# Designing an antibody against a bacterial DUF1311 domain-containing protein

Target: MRKLLFLLLLFPIFSVRAAEPEILCPGQNTVEMRWCASKGLEESRRALKEQLPQEILEKWEQVTKDVCSVAHAPYREGTIYPQMVVGCDDRLNRVLLEEFRRLGS

Starting Fv, with heavy (HC) and light (LC) chains each numbered sequentially: VH: QVQLVQSGAEVKKPGASVKVSCKASGYTFTNYNINWVRQATGQGLEWMGWIYPKTGLTGYAQKFQGRVTMTRNTSISTAYMELSSLRSEDTAVYYCARSLSEDGILIFAYWGQGTTVTVSS VL: QSVLTQPPSVSAAPGQKVTISCSGSSSNIGDFAVSWYQQLPGTAPKLLIYDNNKRPSGIPDRFSGSKSGTSATLGITGLQTGDEADYYCGTEDGFAKPIWVFGGGTKLTVL

This is the structural model for those sequences.
């Protein structure tokens, strides 16, 4: 008589997450605009991490934040200022990424 | 006229979860952020995060990331804060607060009465 | 501890003036508007000052706010015994994402 070996079904541990909200960027209000700008910056920052050593990336990010803060200083007291600076950072990152693309990186 | 009415006091054991509700009235619920702030006895205010009810977008303080979930039910104008893996340090009064305006998303203009959560071993 | 530093306590006599400081950094107070909250004993906090120096409706003009560099100051003139409370500053500290921080709080005693 062959005893059937009990097969232990190991279910993978998975996280059940709520689906991310669908937002049409650049957004229509302060919350949506800040969300969209943040997502854009996350994407370009992730791409730069693949091209730059961490120390250089940190220097780049500090300088670009300072430059974008100066460029948008007239809006510093306004509710749009944070997303303007984040959008500026994201655009600068993408200009740098284009330079790497030209070099065949 | 703006009112935020929170659920009643809770007593929990370590390792459990708690879900506090915040029912809003007197304004268009979906248009204004709801923030959650807690305060342990004799301690300062501690910001936990925000939810934007129109979309369900959230932002959490790093300290609570992975333990806190903020949700809402727009049909009953109610926001929720759930904190899991409770420990004695989570004993506090939990407040909900509405933003001042659609643009002043982190200016806490209207406050609920608070909900006491006690975590006892 | 708290990213924003406030004195733990201040005191003054009725009718006097007091200031409460809030020290931060370029990543918070330096970049973002400051708000102040009053918490009377046994009550929820109340908004006193927003956008550095603006008062919501119903807040008397003896409460004032200012910001210079990475520091903010709450001023209270004509002190009343009813001003005895805890006072908290707060601002953003997450440039890419909206992240808030409070100061540690200041207990005002009116003697």
């Amino acid at each position: 008589m062959r005893k059937l070996l009990f097969l232990l079904l190991l279910f993978p541990i998975f996280s059940v997450r709520a689906a991310e909200p669908e937002i049409l960027c650049p957004g229509q209000n302060t919350v949506e605009m800040r969300w969209c700008a943040s997502k854009g910056l996350e994407e370009s920052r992730r791409a730069l991490k693949e091209q730059l050593p961490q120390e250089i990336l940190e220097k780049w990010e500090q300088v670009t934040k300072d430059v974008c803060s100066v460029a948008h200083a007239p809006y510093r007291e306004g509710t749009i200022y944070p997303q303007m600076v984040v959008g500026c950072d994201d655009r600068l990152n993408r200009v740098l990424l284009e330079e790497f693309r030209r070099l065949g990186s | 006229q703006v009112q935020l009415v929170q659920s009643g006091a809770e007593v929990k054991k370590p390792g459990a979860s708690v879900k506090v509700s915040c029912k809003a009235s007197g304004y268009t619920f979906t248009n204004y952020n709801i923030n959650w702030v807690r305060q342990a006895t004799g301690q300062g205010l501690e910001w936990m995060g925000w939810i934007y009810p129109k979309t369900g977008l959230t932002g959490y303080a790093q300290k609570f990331q992975g333990r806190v979930t903020m949700t809402r039910n727009t049909s009953i104008s109610t926001a929720y804060m759930e904190l899991s893996s409770l420990r004695s340090e989570d004993t506090a009064v939990y407040y909900c607060a509405r933003s001042l305006s659609e643009d002043g998303i982190l200016i806490f203009a209207y406050w609920g009465q608070g909900t006491t959560v006690t975590v006892s071993s | 501890q708290s990213v924003l530093t406030q004195p733990p306590s201040v005191s003054a006599a009725p009718g006097q003036k007091v200031t409460i400081s809030c020290s931060g950094s370029s990543s918070n107070i330096g970049d973002f508007a400051v708000s102040w909250y009053q918490q009377l004993p046994g009550t929820a906090p109340k908004l006193l000052i927003y956008d550095n120096n603006k008062r919501p409706s119903g807040i008397p003009d003896r409460f004032s706010g200012s910001k210079s560099g990475t520091s903010a100051t709450l001023g209270i003139t004509g002190l009343q015994t009813g001003d005895e409370a805890d006072y908290y500053c707060g601002t953003e500290d997450g440039f890419a994402k909206p992240i808030w921080v409070f100061g540690g709080g200041t207990k005002l005693t009116v003697l």

All structures and outcomes here are computed rather than measured, so real binding may differ.

## HC E to P at position 102, LC K to P at position 97

HC E102 grazes target T30, and LC K97 grazes target S38 and E42. What do two prolines do?

They are expected to help, and this variant becomes the incumbent. HC P102 stays peripheral, while LC P97 meets target V86 and forms a backbone hydrogen bond to S38. Its neighbors gain backbone bonds to target K65 and R45. Loop stiffening may contribute, but neither replacement can be credited alone.

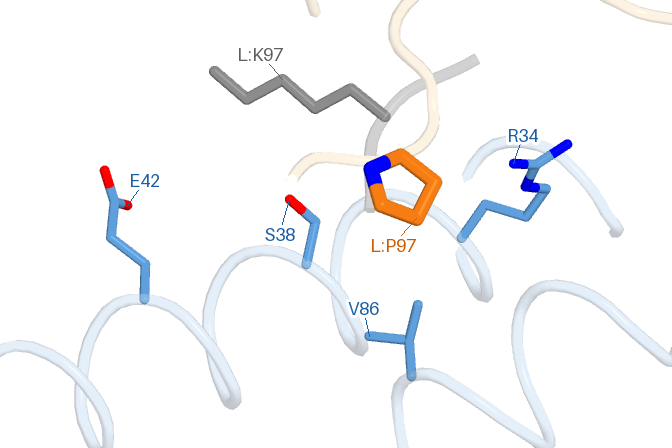
LC position 97 as K (old, gray) and P (new, orange), with target R34, S38, E42 and V86 (blue). The close-ups each come from a single predicted structure, whose polar contacts are dashed; only those that persist from model to model count as bonds in the text.

## LC D to P at position 31

LC D31 hydrogen-bonds to target S69 and Y81 and forms a salt bridge with R76. Can proline substitute?

It is expected to hurt greatly. The pose shifts and proline only brushes target R76 and Y81, probably because its ring cannot supply those polar bonds.

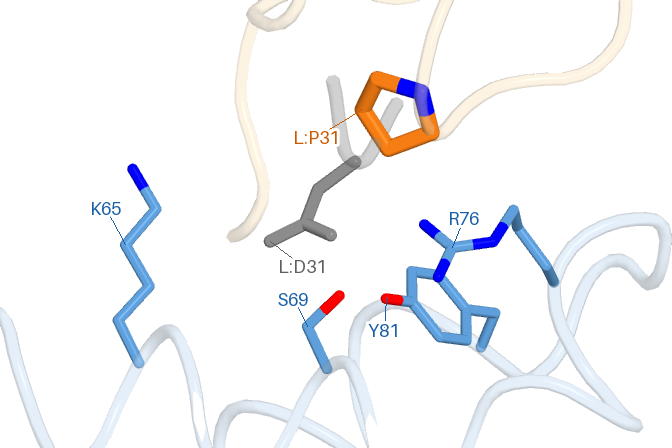
P replacing LC D31, near target S69, R76 and Y81.

## HC D to Y at position 103, HC I to Y at position 105

HC D103 hydrogen-bonds to target T30, and HC I105 rests against target R34. How do tyrosines fare?

The pair is expected to hurt badly. No reliable pose emerges, so crowding by the rings is only a guess.

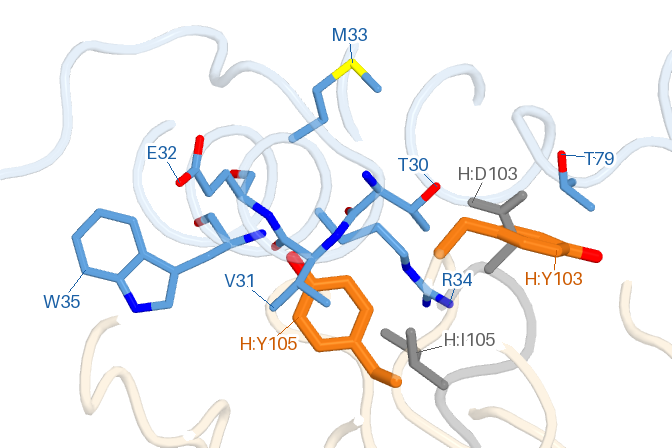
Tyrosines at HC 103 and 105, overlaid on the incumbent's pose near target T30 and R34.

## HC T to A at position 55, LC P to V at position 98

HC T55 touches target I23, and LC P98 touches target R34. What follows from alanine and valine?

Little change is expected, and the incumbent stays. Valine preserves its contact, while alanine hardly reaches target I23. New contacts with target V31 and W35 may compensate.

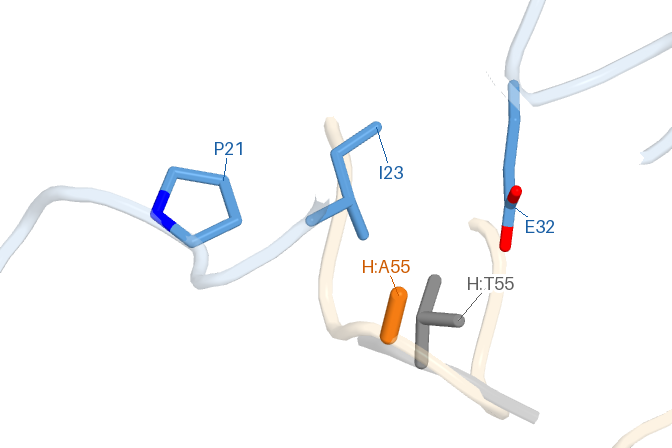
A replacing HC T55, near target P21, I23 and E32.

## HC P to Y at position 102, LC S to H at position 26

HC P102 skims target T30 and V31, and LC S26 skims target Q62 and D66. What if both become aromatic?

This is expected to hurt severely. The complex cannot be placed confidently, and such faint original contacts do not explain why.

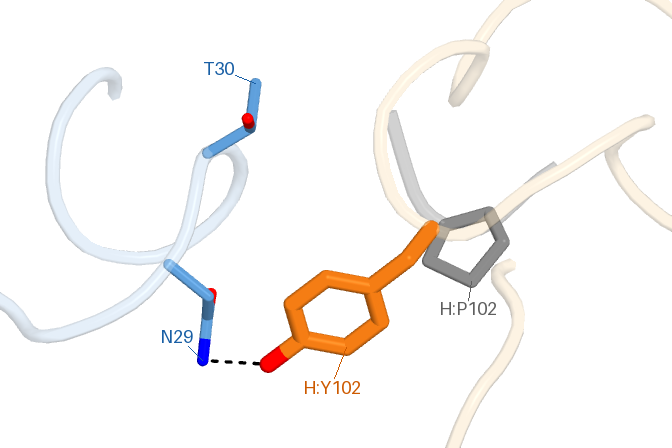
Y replacing HC P102, near target N29 and T30.

## HC L to F at position 57, LC P to Y at position 98

HC L57 lies against target I23, E32 and W35, and LC P98 against target R34. Do larger side chains suit?

Together they are expected to hurt. Tyrosine adds target W35, but phenylalanine loses target E32, and a backbone bond to target K65 disappears. Added bulk may disturb the fit.

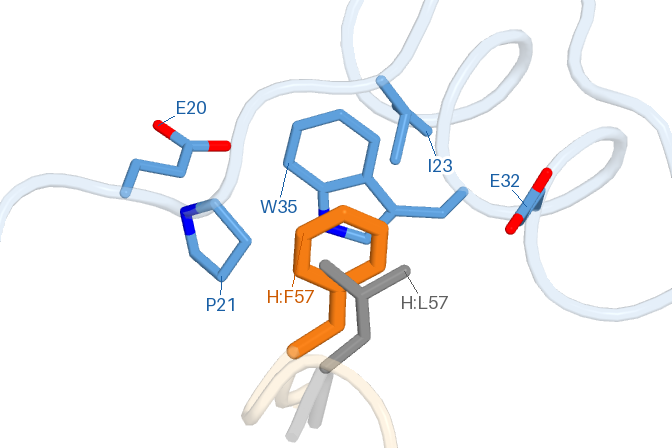
F replacing HC L57, near target I23, E32 and W35.

## LC D to Y at position 31

Besides making polar bonds, LC D31 leans on target Y81. How does another tyrosine do there?

It is expected to hurt sharply, leaving no dependable pose. A bulky, neutral ring probably cannot replace a compact acid beside target R76.

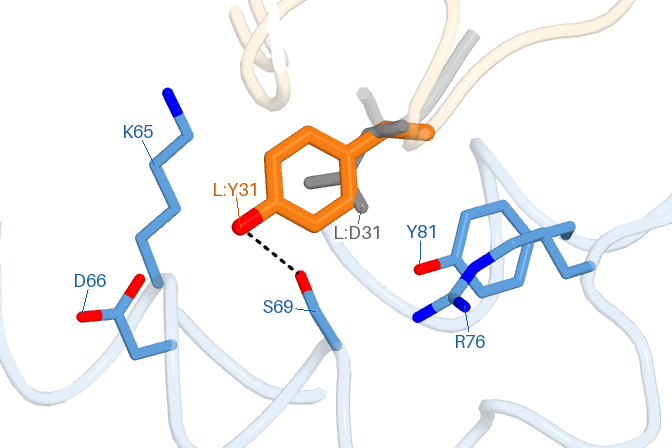
Y replacing LC D31, near target R76 and Y81.

## HC T to I at position 58, LC D to S at position 31

HC T58 grazes target W35, while LC D31 bonds to target S69, R76 and Y81. What about isoleucine and serine?

These replacements are expected to hurt greatly. Isoleucine finds no stable partner, and serine loses all three bonds, plausibly because it is short and uncharged.

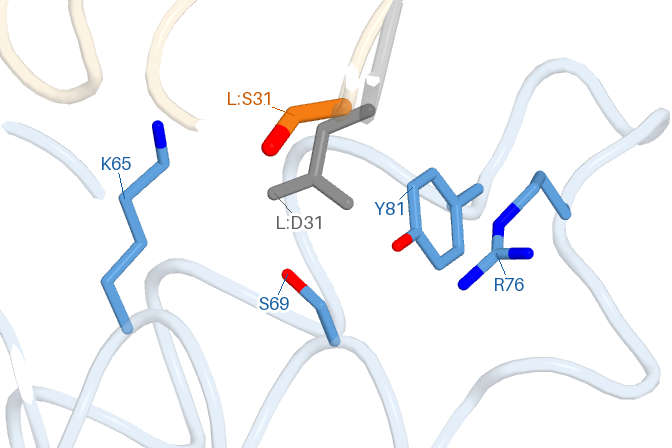
S replacing LC D31, near target S69, R76 and Y81.

## HC T to D at position 58, LC D to E at position 31

HC T58 borders target W35, and LC D31 pairs with target R76. What happens with a new acid and a longer one?

The combination is expected to hurt. HC D58 remains marginal and LC E31 keeps the polar bonds, but backbone bonds to target K65 and R45 vanish. Glutamate's length may displace the light chain, though either replacement could be responsible.

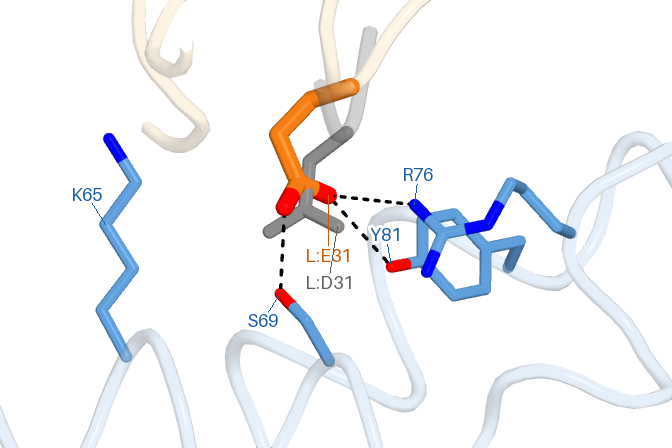
E replacing LC D31, near target S69, R76 and Y81.

## HC Y to H at position 52, LC F to H at position 95

HC Y52 hydrogen-bonds to target N29 and touches V31. LC F95 lies against target E61 and K65, with a backbone bond to R45. Can histidines serve?

They are expected to hurt badly, with no convincing pose. Smaller, more polar rings may cover these surfaces poorly.

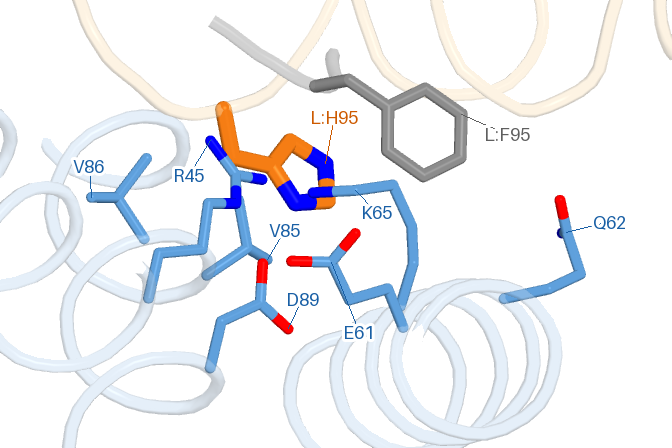
H replacing LC F95, overlaid on the incumbent's pose near target R45, E61 and K65.

## LC D to S at position 31

How does serine fare alone, where LC D31 engages target S69, R76 and Y81?

It is expected to hurt greatly even without the HC replacement. Only glancing contacts remain at this position, suggesting that a hydroxyl cannot do the carboxylate's work.

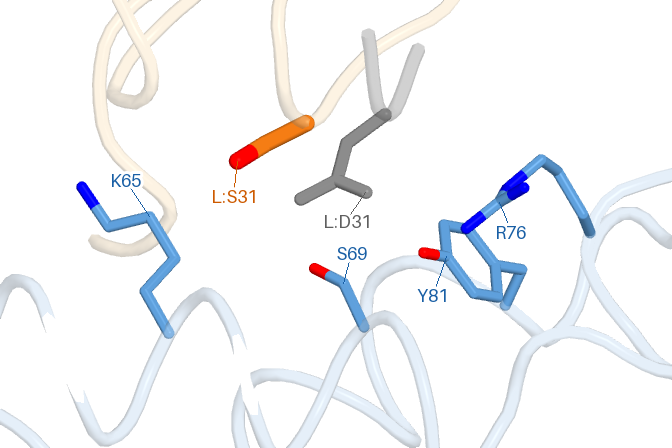
S replacing LC D31, near target K65, S69, R76 and Y81.

## LC F to L at position 32

LC F32 sits against target P82. Is leucine equivalent?

This replacement is expected to hurt severely, and the pose becomes uncertain. Aromatic faces stack well on proline, so hydrophobicity alone may be insufficient.

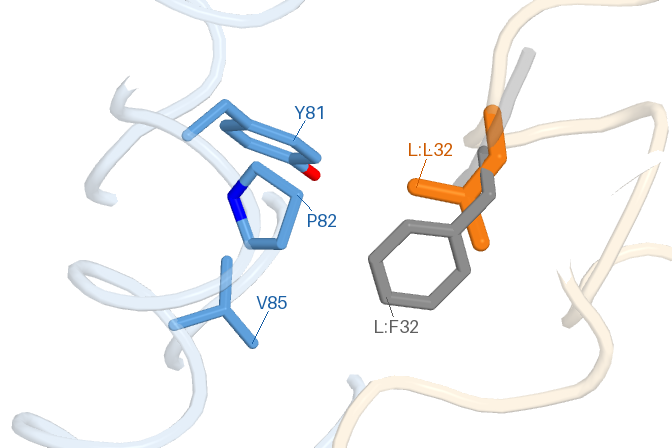
L replacing LC F32, near target Y81, P82 and V85.

## HC D to N at position 103, LC E to T at position 92

HC D103 hydrogen-bonds to target T30, and LC E92 forms a salt bridge with target R34. What if both become neutral?

Doing so is expected to hurt greatly, and no trustworthy pose remains. Threonine cannot keep the salt bridge, a plausible cause, but the two effects are not separated.

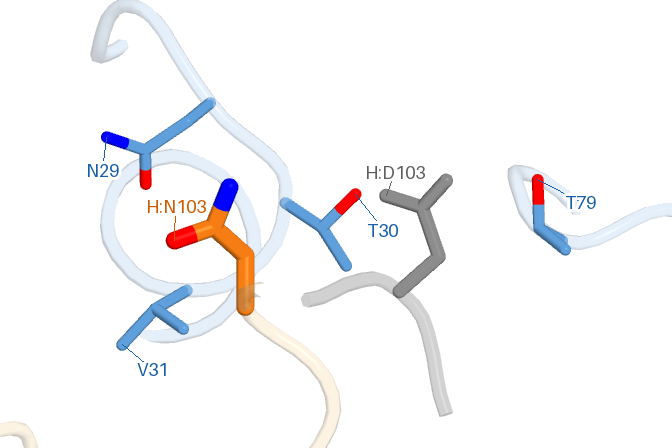
N replacing HC D103, overlaid on the incumbent's pose near target T30 and T79.

## LC G to I at position 30, LC D to N at position 31

LC G30 brushes target R76, the charged partner of LC D31. What do isoleucine and asparagine bring?

The variant is expected to hurt. The pose shifts and isoleucine remains peripheral. Asparagine holds target Y81 but loses S69 and R76, suggesting that charge matters alongside shape.

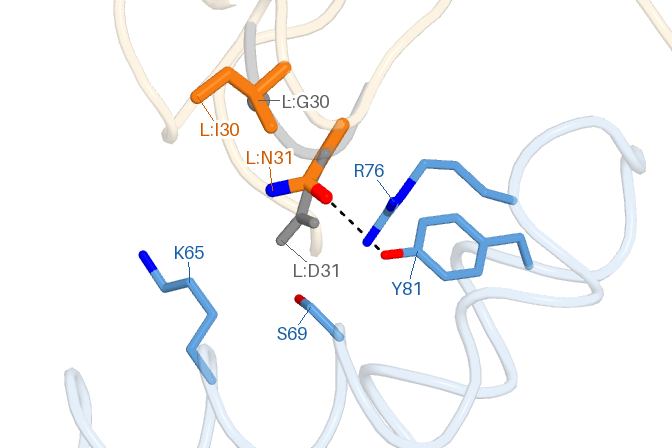
I and N replacing LC G30 and D31, near target R76 and Y81.

## HC D to L at position 103, LC S to Q at position 27

HC D103 bonds to target T30, and LC S27 touches target K65. How do leucine and glutamine compare?

They are expected to hurt heavily, leaving the pose unresolved. Leucine's side chain cannot hydrogen-bond, though glutamine's length might also interfere.

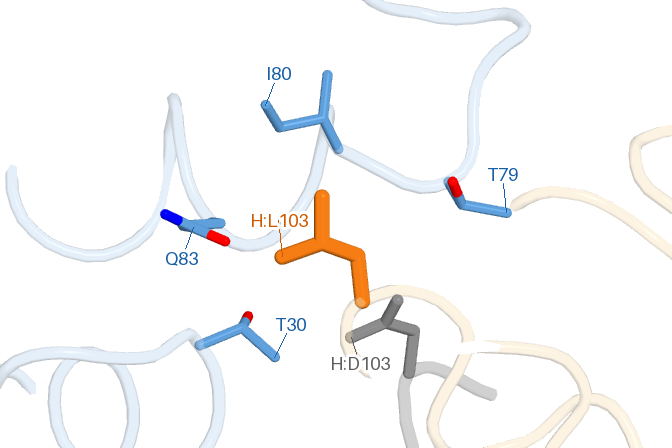
L replacing HC D103, near target T30, T79, I80 and Q83.

## HC P to T at position 102

HC P102 only skims target T30 and V31. Does threonine make a difference?

It is expected to hurt greatly, yielding no reliable pose. Contacts do not explain this. Loop shape may matter, although the starting design had a modelled interface with glutamate here.

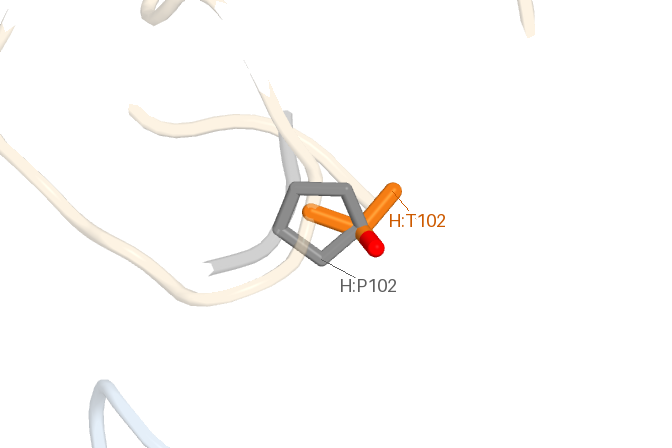
T replacing HC P102, overlaid on the incumbent's pose, with no target residue close enough to draw.

## HC T to K at position 55

HC T55 rests against target I23. What does lysine do?

It is expected to help, and the variant becomes the incumbent. Lysine keeps that contact and adds a salt bridge to target E32, while HC T58 gains a backbone bond to target W35. Alanine's variant gained that bond too without improving, so the new charge pair is the likelier reason.

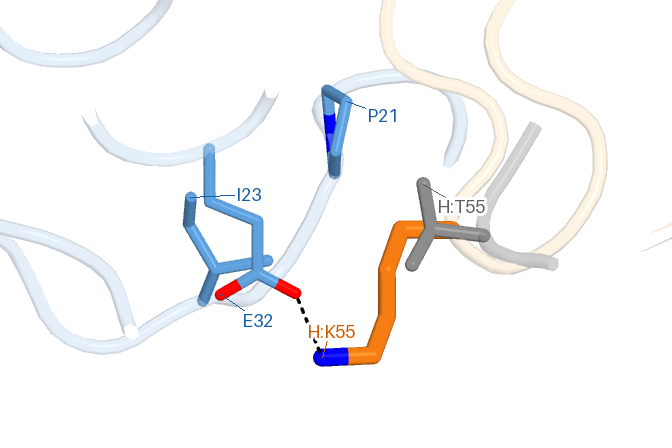
K replacing HC T55, near target P21, I23 and E32.

## What this target wants

The best design carries HC K55, HC P102 and LC P97. It is predicted to be far better than the start, with moderate confidence in its interface.

Final sequence: VH: QVQLVQSGAEVKKPGASVKVSCKASGYTFTNYNINWVRQATGQGLEWMGWIYPKKGLTGYAQKFQGRVTMTRNTSISTAYMELSSLRSEDTAVYYCARSLSPDGILIFAYWGQGTTVTVSS VL: QSVLTQPPSVSAAPGQKVTISCSGSSSNIGDFAVSWYQQLPGTAPKLLIYDNNKRPSGIPDRFSGSKSGTSATLGITGLQTGDEADYYCGTEDGFAPPIWVFGGGTKLTVL

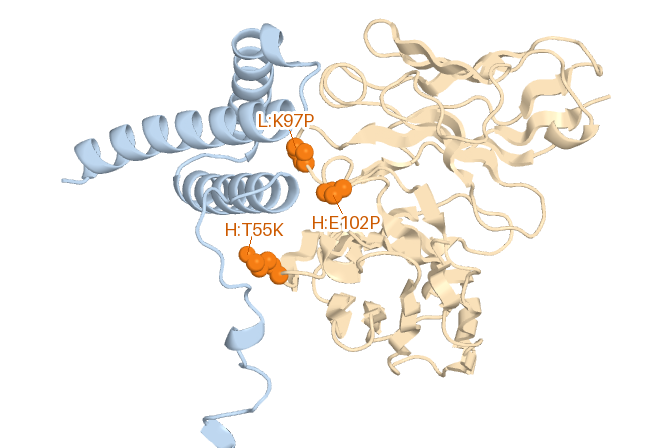
The final complex, with the target pale blue, the binder pale orange and changed side chains as orange spheres.

In CDR-L1, the predictions favor a short acid at LC 31 for target S69, R76 and Y81, and an aromatic ring at LC 32 for target P82. They also favor lysine at HC 55 in CDR-H2, reaching target E32, and proline over threonine at HC 102 in CDR-H3.

Paired replacements give more tentative support to acids at HC 103 and LC 92, facing target T30 and R34, and to LC P97 against target V86. The same holds for large aromatics at HC 52 and LC 95, covering target V31 and K65.

The predictions argue against neutralizing those acids, shrinking those rings, or adding aromatic bulk to CDR-H3.